User: The target is a NUDIX hydrolase from Ktedonobacter.

Target sequence: MSVELAQTLQSATLVAEEDALWGEGTIPLKVMSYLSQELPPLELITSVRALVTREDQILVIRDPLNHHLLPGGQRQDGETLIQTLRRELLEETGWSLASTRLLGFKHFRYLGPRQETFRTYPDFLQVIYHATPETFHPESREQDGYELEAVFRPRAELATLKLSASDQAFLKAIYELESA

Starting binder: MTPEERKEVVESATEVIEDLLDPGKTVTQFKKDLREAFKDFPDLISREDFFQIGYFLLNMASVRRLKAQ

Computed backbone of the complex, before any changes:
């Protein structure tokens, strides 16, 4: 772990910790979710996501197997973090965004061996924004996408969904900050 | 499917996805290429697992020119 990352993690607030197995169990990851008012090291940020709210409604993504609250995706050359966020949200959900603010980040640690092609080994970061919707553009949504629906649901309905510890922690943080 | 067959499927998927990585390719195009490549695998590995391999490799192997916000 780099000194800069270690210092960033010390100043952030840990709110969830999970083990994950991606890719048929071949990709072991440790995933730690943090609240933060400061960006983590830019060079380690590979993706961005947002929890999107409209008053008491939350944008819920339904995949064939799961529901989740954090649409977004991978950075690409020539984009700022916000440009990545806007592009991925439009492609995945059809929504443009009115406002965005930094909520925190997820730290992913790959527990498998280094390979020569790896550039962000063993750590990579995903920045999490809180956002609000602007306009719905269904024609701009990815054709053939894995995501079956993106639908705003009342917060009270989320109790019936099986959400990850990370999704729950970021959702809780938004409403605790708003009620304070 | 035996553990050995599962390993072979994951290795095959990984090799195909590694060939899709290109520093000049947009993420939008990479996602499109993953969807097309998955058409050769749907009875062998779930779409979720196939895409997890793709995004993991994109996270770990990509070189990115980064802009601060």

All structures and binding effects here are computed predictions, not laboratory measurements.

Does R47→K/Q52→F/F56→L give the binder better affinity than it starts with?

Model: No, far poorer predicted affinity. Originally, binder R47 touches target Y146, binder Q52 meets target W22 and G23, and binder F56 nestles among target W22, I27, Y110 and F118. The variant cannot be placed reliably, so its contacts are unknown.

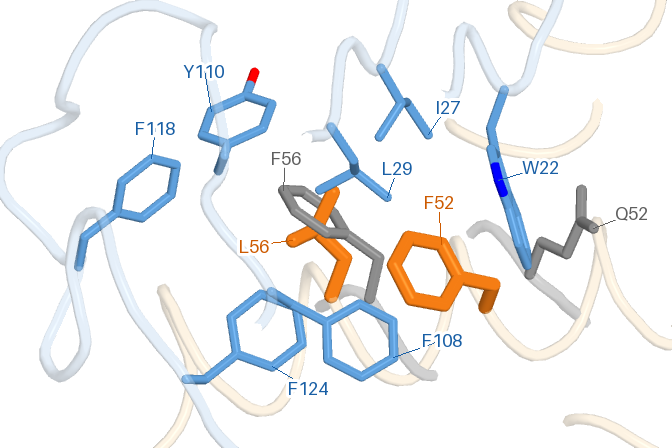
F56→L and Q52→F near target W22, Y110 and F118, with old side chains gray, new ones orange and target residues blue. Throughout, dashed lines are the polar contacts of just the one model drawn; some don't hold up in repeat predictions, and the text doesn't count them.

User: Classify the effect of E48→D/V63→G on affinity: enhancing, neutral or detrimental?

Model: Neutral, as modelled, so the starting design remains the current lead. Binder D48 trades contact with target L65 for a hydrogen bond to Y146, while loop glycine 63 nearly loses target R119. These may offset each other.

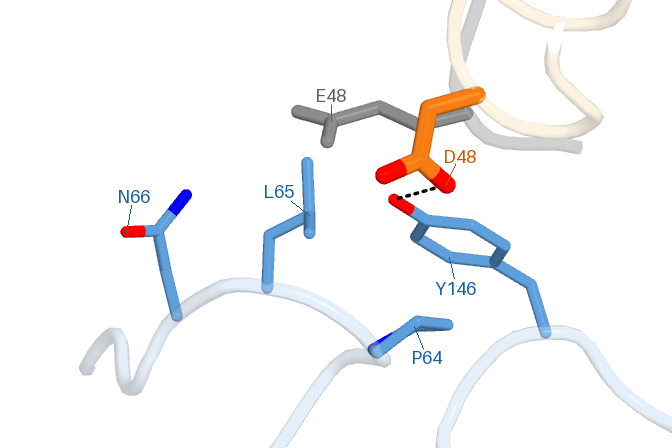
E48→D beside target L65 and Y146.

User: Does Q52→H/K67→W tend to improve or spoil binding?

Model: It is predicted to spoil it. Binder H52 keeps target W22 but loses the hydrogen bond to G23's backbone. In the binder's tail, W67 rests against target E43, giving up lysine's hydrogen bonds to target R75 and G78.

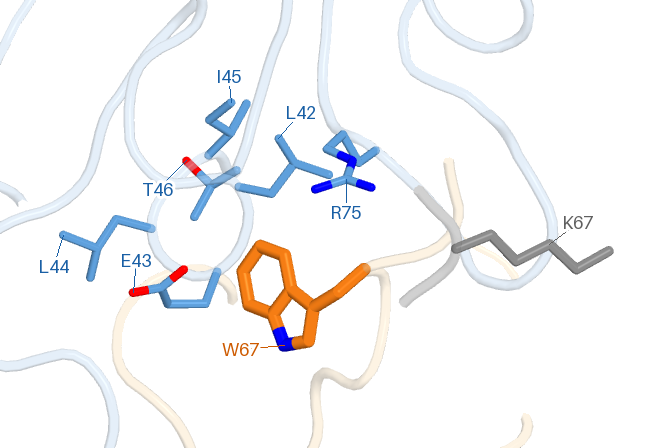
K67→W near target E43 and R75, with the old binder overlaid on the new pose.

User: Does F56→Y/Q69→G give better affinity than the current lead has?

Model: No, much poorer computed affinity. Binder Y56 gains a hydrogen bond to target Y110 but loses W22, so a hydroxyl may suit this hydrophobic patch badly. Binder G69 also loses target T80 and I82, leaving the cause unresolved.

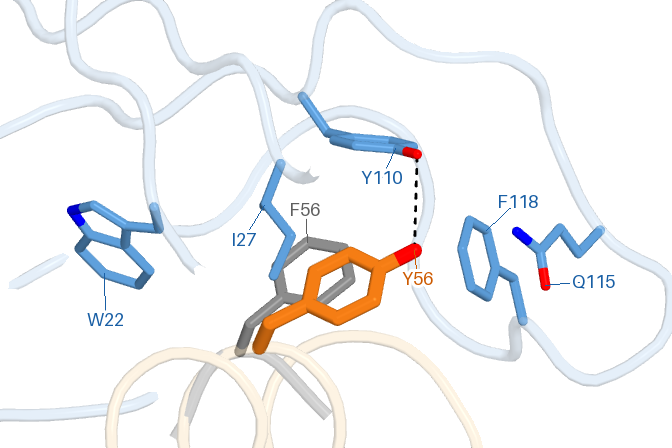
F56→Y among target W22, I27, Y110 and F118.

User: Is V63→I/Q69→I enhancing, neutral or detrimental?

Model: Neutral in the prediction, and not kept. Binder I63 only grazes target R119, and binder I69 loses the hydrogen bond to target T80. Those tail contacts seem dispensable, which casts suspicion on F56→Y in the previous round.

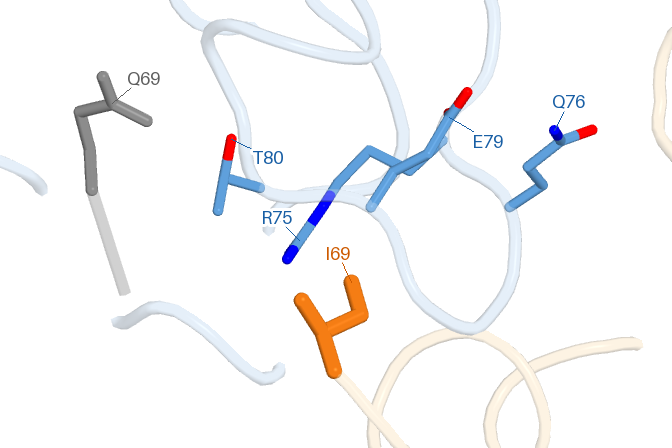
Q69→I near target E79 and T80, with the old binder overlaid on the new pose.

User: Tell me whether D49→E/F56→L/A61→S improves or spoils binding.

Model: It spoils predicted binding badly. Binder E49 still hydrogen-bonds to target E24's backbone, but binder S61 loosens from target T117, and binder L56 loses target W22 and F118. Leucine probably cannot span the aromatic patch as phenylalanine does.

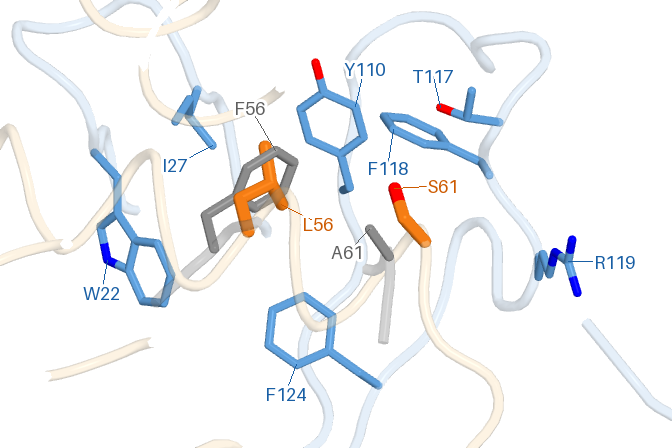
F56→L and A61→S near target W22, Y110, T117 and F118.

User: Does T26→I/R47→I/R64→W give better affinity?

Model: No, far poorer modelled affinity. In the current lead, binder T26 hardly reaches the target, binder R47 touches target Y146, and binder R64 hydrogen-bonds to target Q74. Losing either arginine may matter, but no dependable pose emerges to explain the drop.

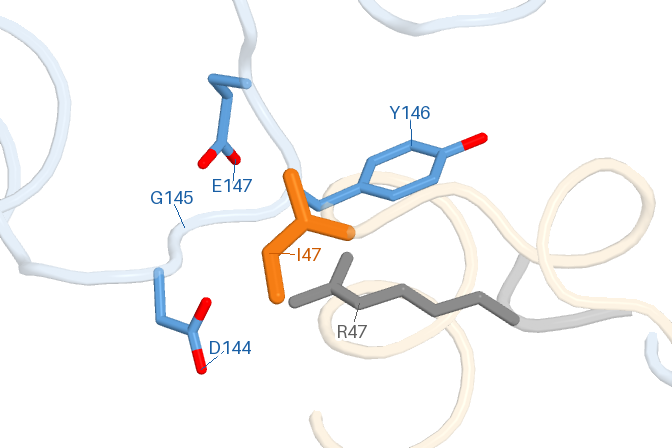
R47→I near target D144 and Y146, overlaid on the earlier pose.

User: How would you classify Q52→D/I53→V/R65→Y?

Model: Detrimental, by prediction. Binder D52 keeps target W22 but loses the G23 hydrogen bond, plausibly because aspartate is too short. The smaller binder V53 only brushes target G23, and binder Y65 loses a backbone hydrogen bond to target D77.

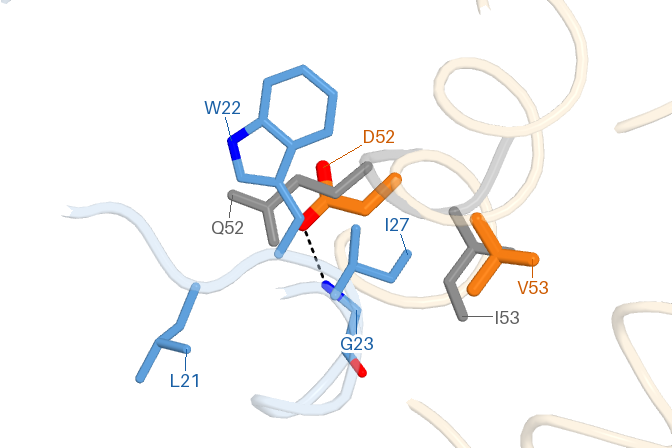
Q52→D and I53→V beside target W22, G23 and I27.

User: Does Q52→I/I53→W tend to improve or spoil binding?

Model: It is expected to spoil it severely. Both original residues lie against target G23. Isoleucine cannot make glutamine's side-chain hydrogen bond, and tryptophan may crowd that loop, though the variant's placement is too uncertain to tell.

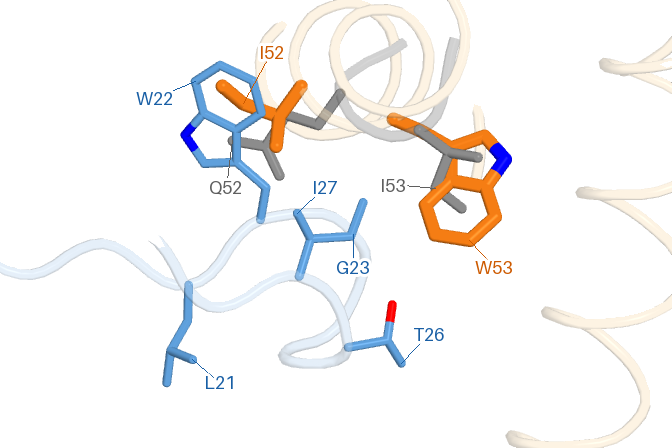
Q52→I and I53→W near target W22 and G23, overlaid on the earlier pose.

User: Does R6→K/V27→T/F56→E beat the current lead on affinity?

Model: No, predicted affinity is far poorer, with no trustworthy pose. Beforehand, binder R6 forms a salt bridge with target E24, and binder V27 touches target Q74 and Q76. Putting a charge into the aromatic patch at binder position 56 is a likely culprit, though not isolated.

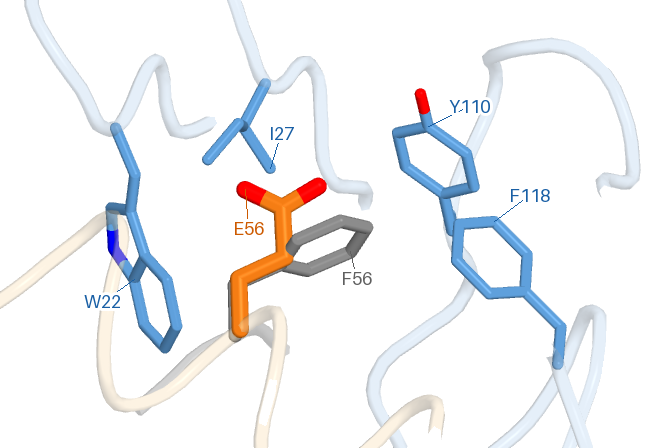
F56→E among target W22, Y110 and F118, overlaid on the earlier pose.

User: Classify V27→I/Q52→E: enhancing, neutral or detrimental?

Model: Enhancing, as computed, and this becomes the current lead. Binder I27 still touches target Q74 and Q76. Binder E52, as long as glutamine, preserves both the packing against target W22 and the hydrogen bond to G23. Such similar contacts do not explain the gain.

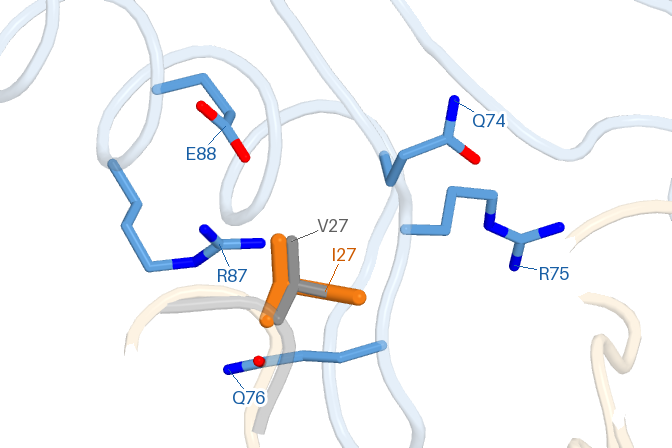
V27→I beside target Q74 and Q76.

User: Does T14→Y/I27→A/L66→E improve or spoil binding?

Model: It improves predicted binding, and all three substitutions join the current lead. Binder Y14 reaches target T26, packing and hydrogen-bonding where threonine made no lasting contact. Binder A27 loses target Q74 but keeps its backbone bond to Q76, which binder T28 now also engages. Binder position 66 shifts from target R75 to L42. No substitution can be credited alone.

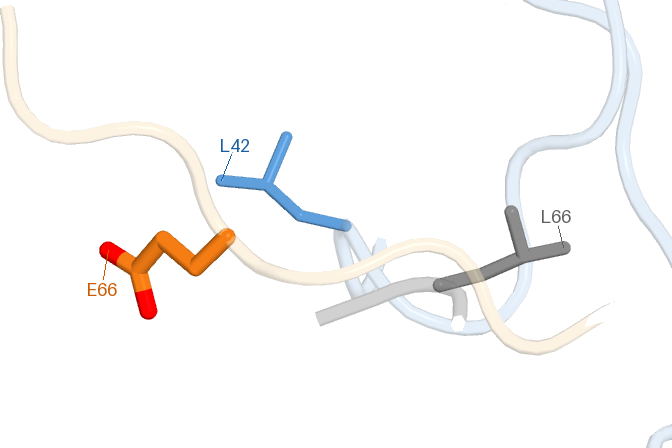
L66→E beside target L42, with the old binder overlaid on the new pose.

User: Does T28→H/Y55→Q give better affinity than this lead has?

Model: No, much poorer expected affinity. Binder H28 keeps its backbone bond but loses threonine's side-chain hydrogen bonds to target Q76 and R87. Binder Q55 merely skims target Q74, where the tyrosine packed. Either loss could contribute.

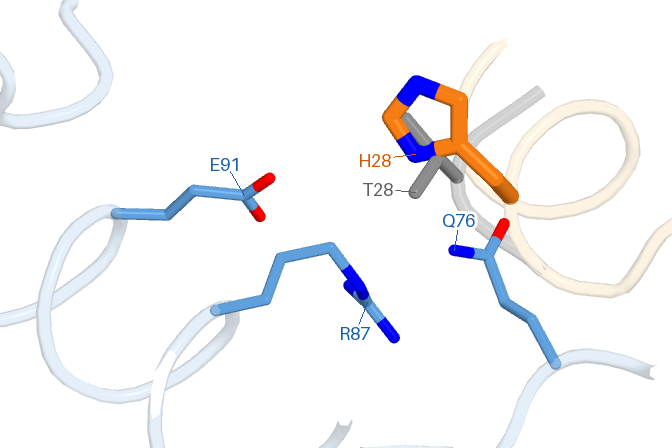
T28→H near target Q76, R87 and E91.

User: Is R47→V/E52→D/L57→A enhancing, neutral or detrimental?

Model: Strongly detrimental in the prediction. All three side chains shorten, possibly withdrawing binder position 47 from target Y146 and position 52 from target G23. Binder L57 has only marginal contact to lose. Without a reliable pose, this remains inference.

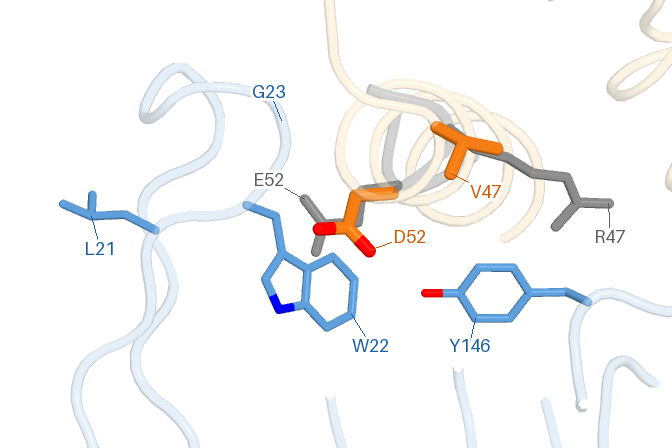
E52→D and R47→V near target W22, G23 and Y146.

User: Tell me whether N59→S/R65→T/E66→P tends to improve or spoil binding.

Model: It spoils modelled binding greatly, leaving the new contacts uncertain. Binder N59 sits against target T46 and F124 and hydrogen-bonds to Q74, which serine may not reach. Proline could also distort the binder's tail, where R65's backbone bonds to target R75.

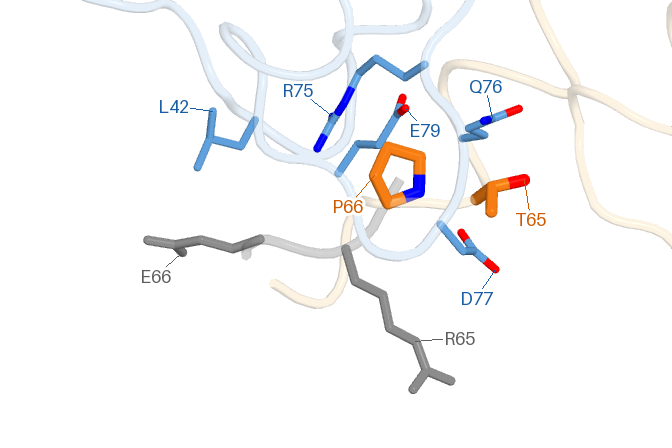
E66→P and R65→T near target L42 and R75, overlaid on the earlier pose.

User: Does E48→A/E52→D/R64→E give better affinity?

Model: No, poorer predicted affinity. Binder A48 loses its packing against target L65 and Y146, and binder D52 again misses target G23. Binder E64 leaves target E43 and R75 and lies near D77, where like charges may repel.

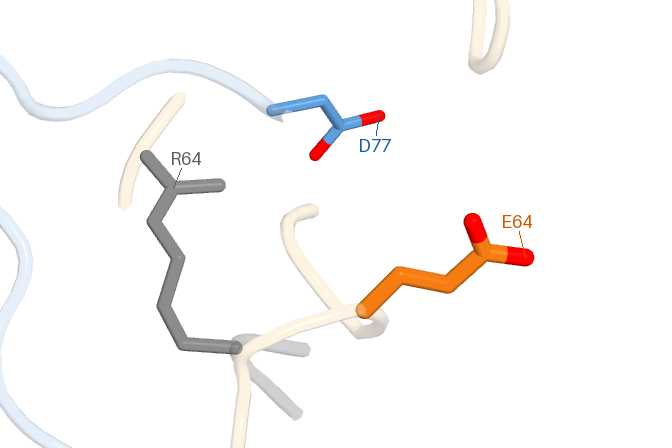
R64→E near target D77, with the old binder overlaid on the new pose.

User: How would you classify E52→D/L57→V/R65→Q?

Model: Strongly detrimental, as computed. Binder D52 lacks the hydrogen bond to target G23, binder V57 loses a faint contact with target F118, and binder Q65 loses the backbone bond to target R75. Binder S62 and R64 shed contacts too, suggesting a loosened tail.

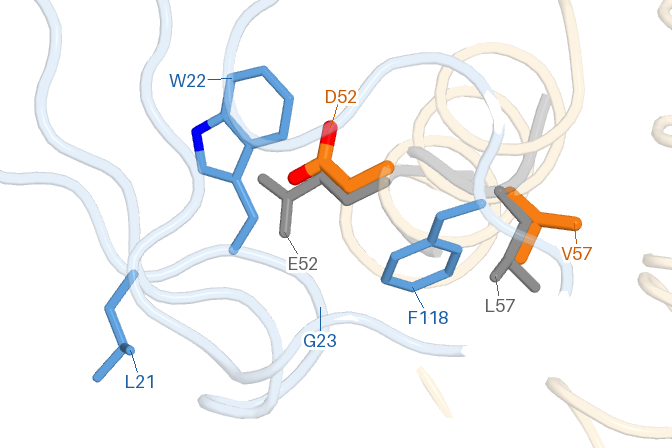
E52→D and L57→V near target W22, G23 and F118.

User: Which design is best overall, and what does this target want?

Model: The round 12 design, carrying T14→Y/V27→A/Q52→E/L66→E, is predicted to bind far better than the start.

Its sequence: MTPEERKEVVESAYEVIEDLLDPGKTATQFKKDLREAFKDFPDLISREDFFEIGYFLLNMASVRREKAQ

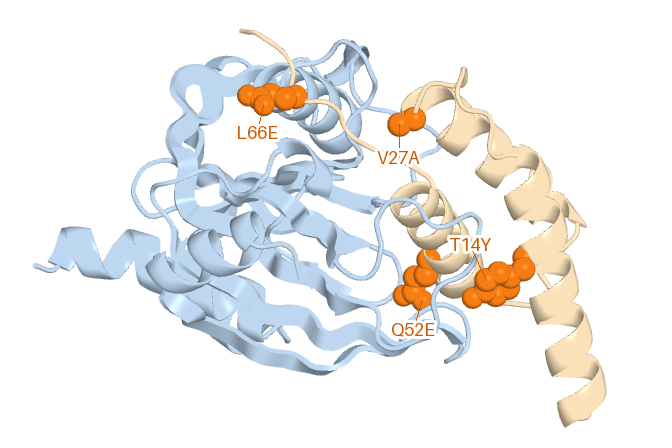
The final complex, with the target pale blue, the binder pale orange and side chains that differ from the start as orange spheres.

The predictions favor an interface built around the binder's third helix: phenylalanine at 56 against target I27, Y110 and F118, and glutamate or glutamine at 52 to reach target G23's backbone. They also support keeping binder I53, Y55 and N59 for packing. Binder M60 lies among target aromatics but is never varied.

Elsewhere on the binder, the favored design has tyrosine at 14 reaching target T26, a backbone bond from 27 to target Q76, and a small hydrogen-bonding threonine at 28. Binder positions 63 and 69 appear tolerant.

The predictions disfavor smaller or more polar residues at binder position 56, aspartate, histidine or hydrophobic residues at 52, and replacing binder R47, R64 or R65. Every round combines substitutions, so each of these preferences is an inference.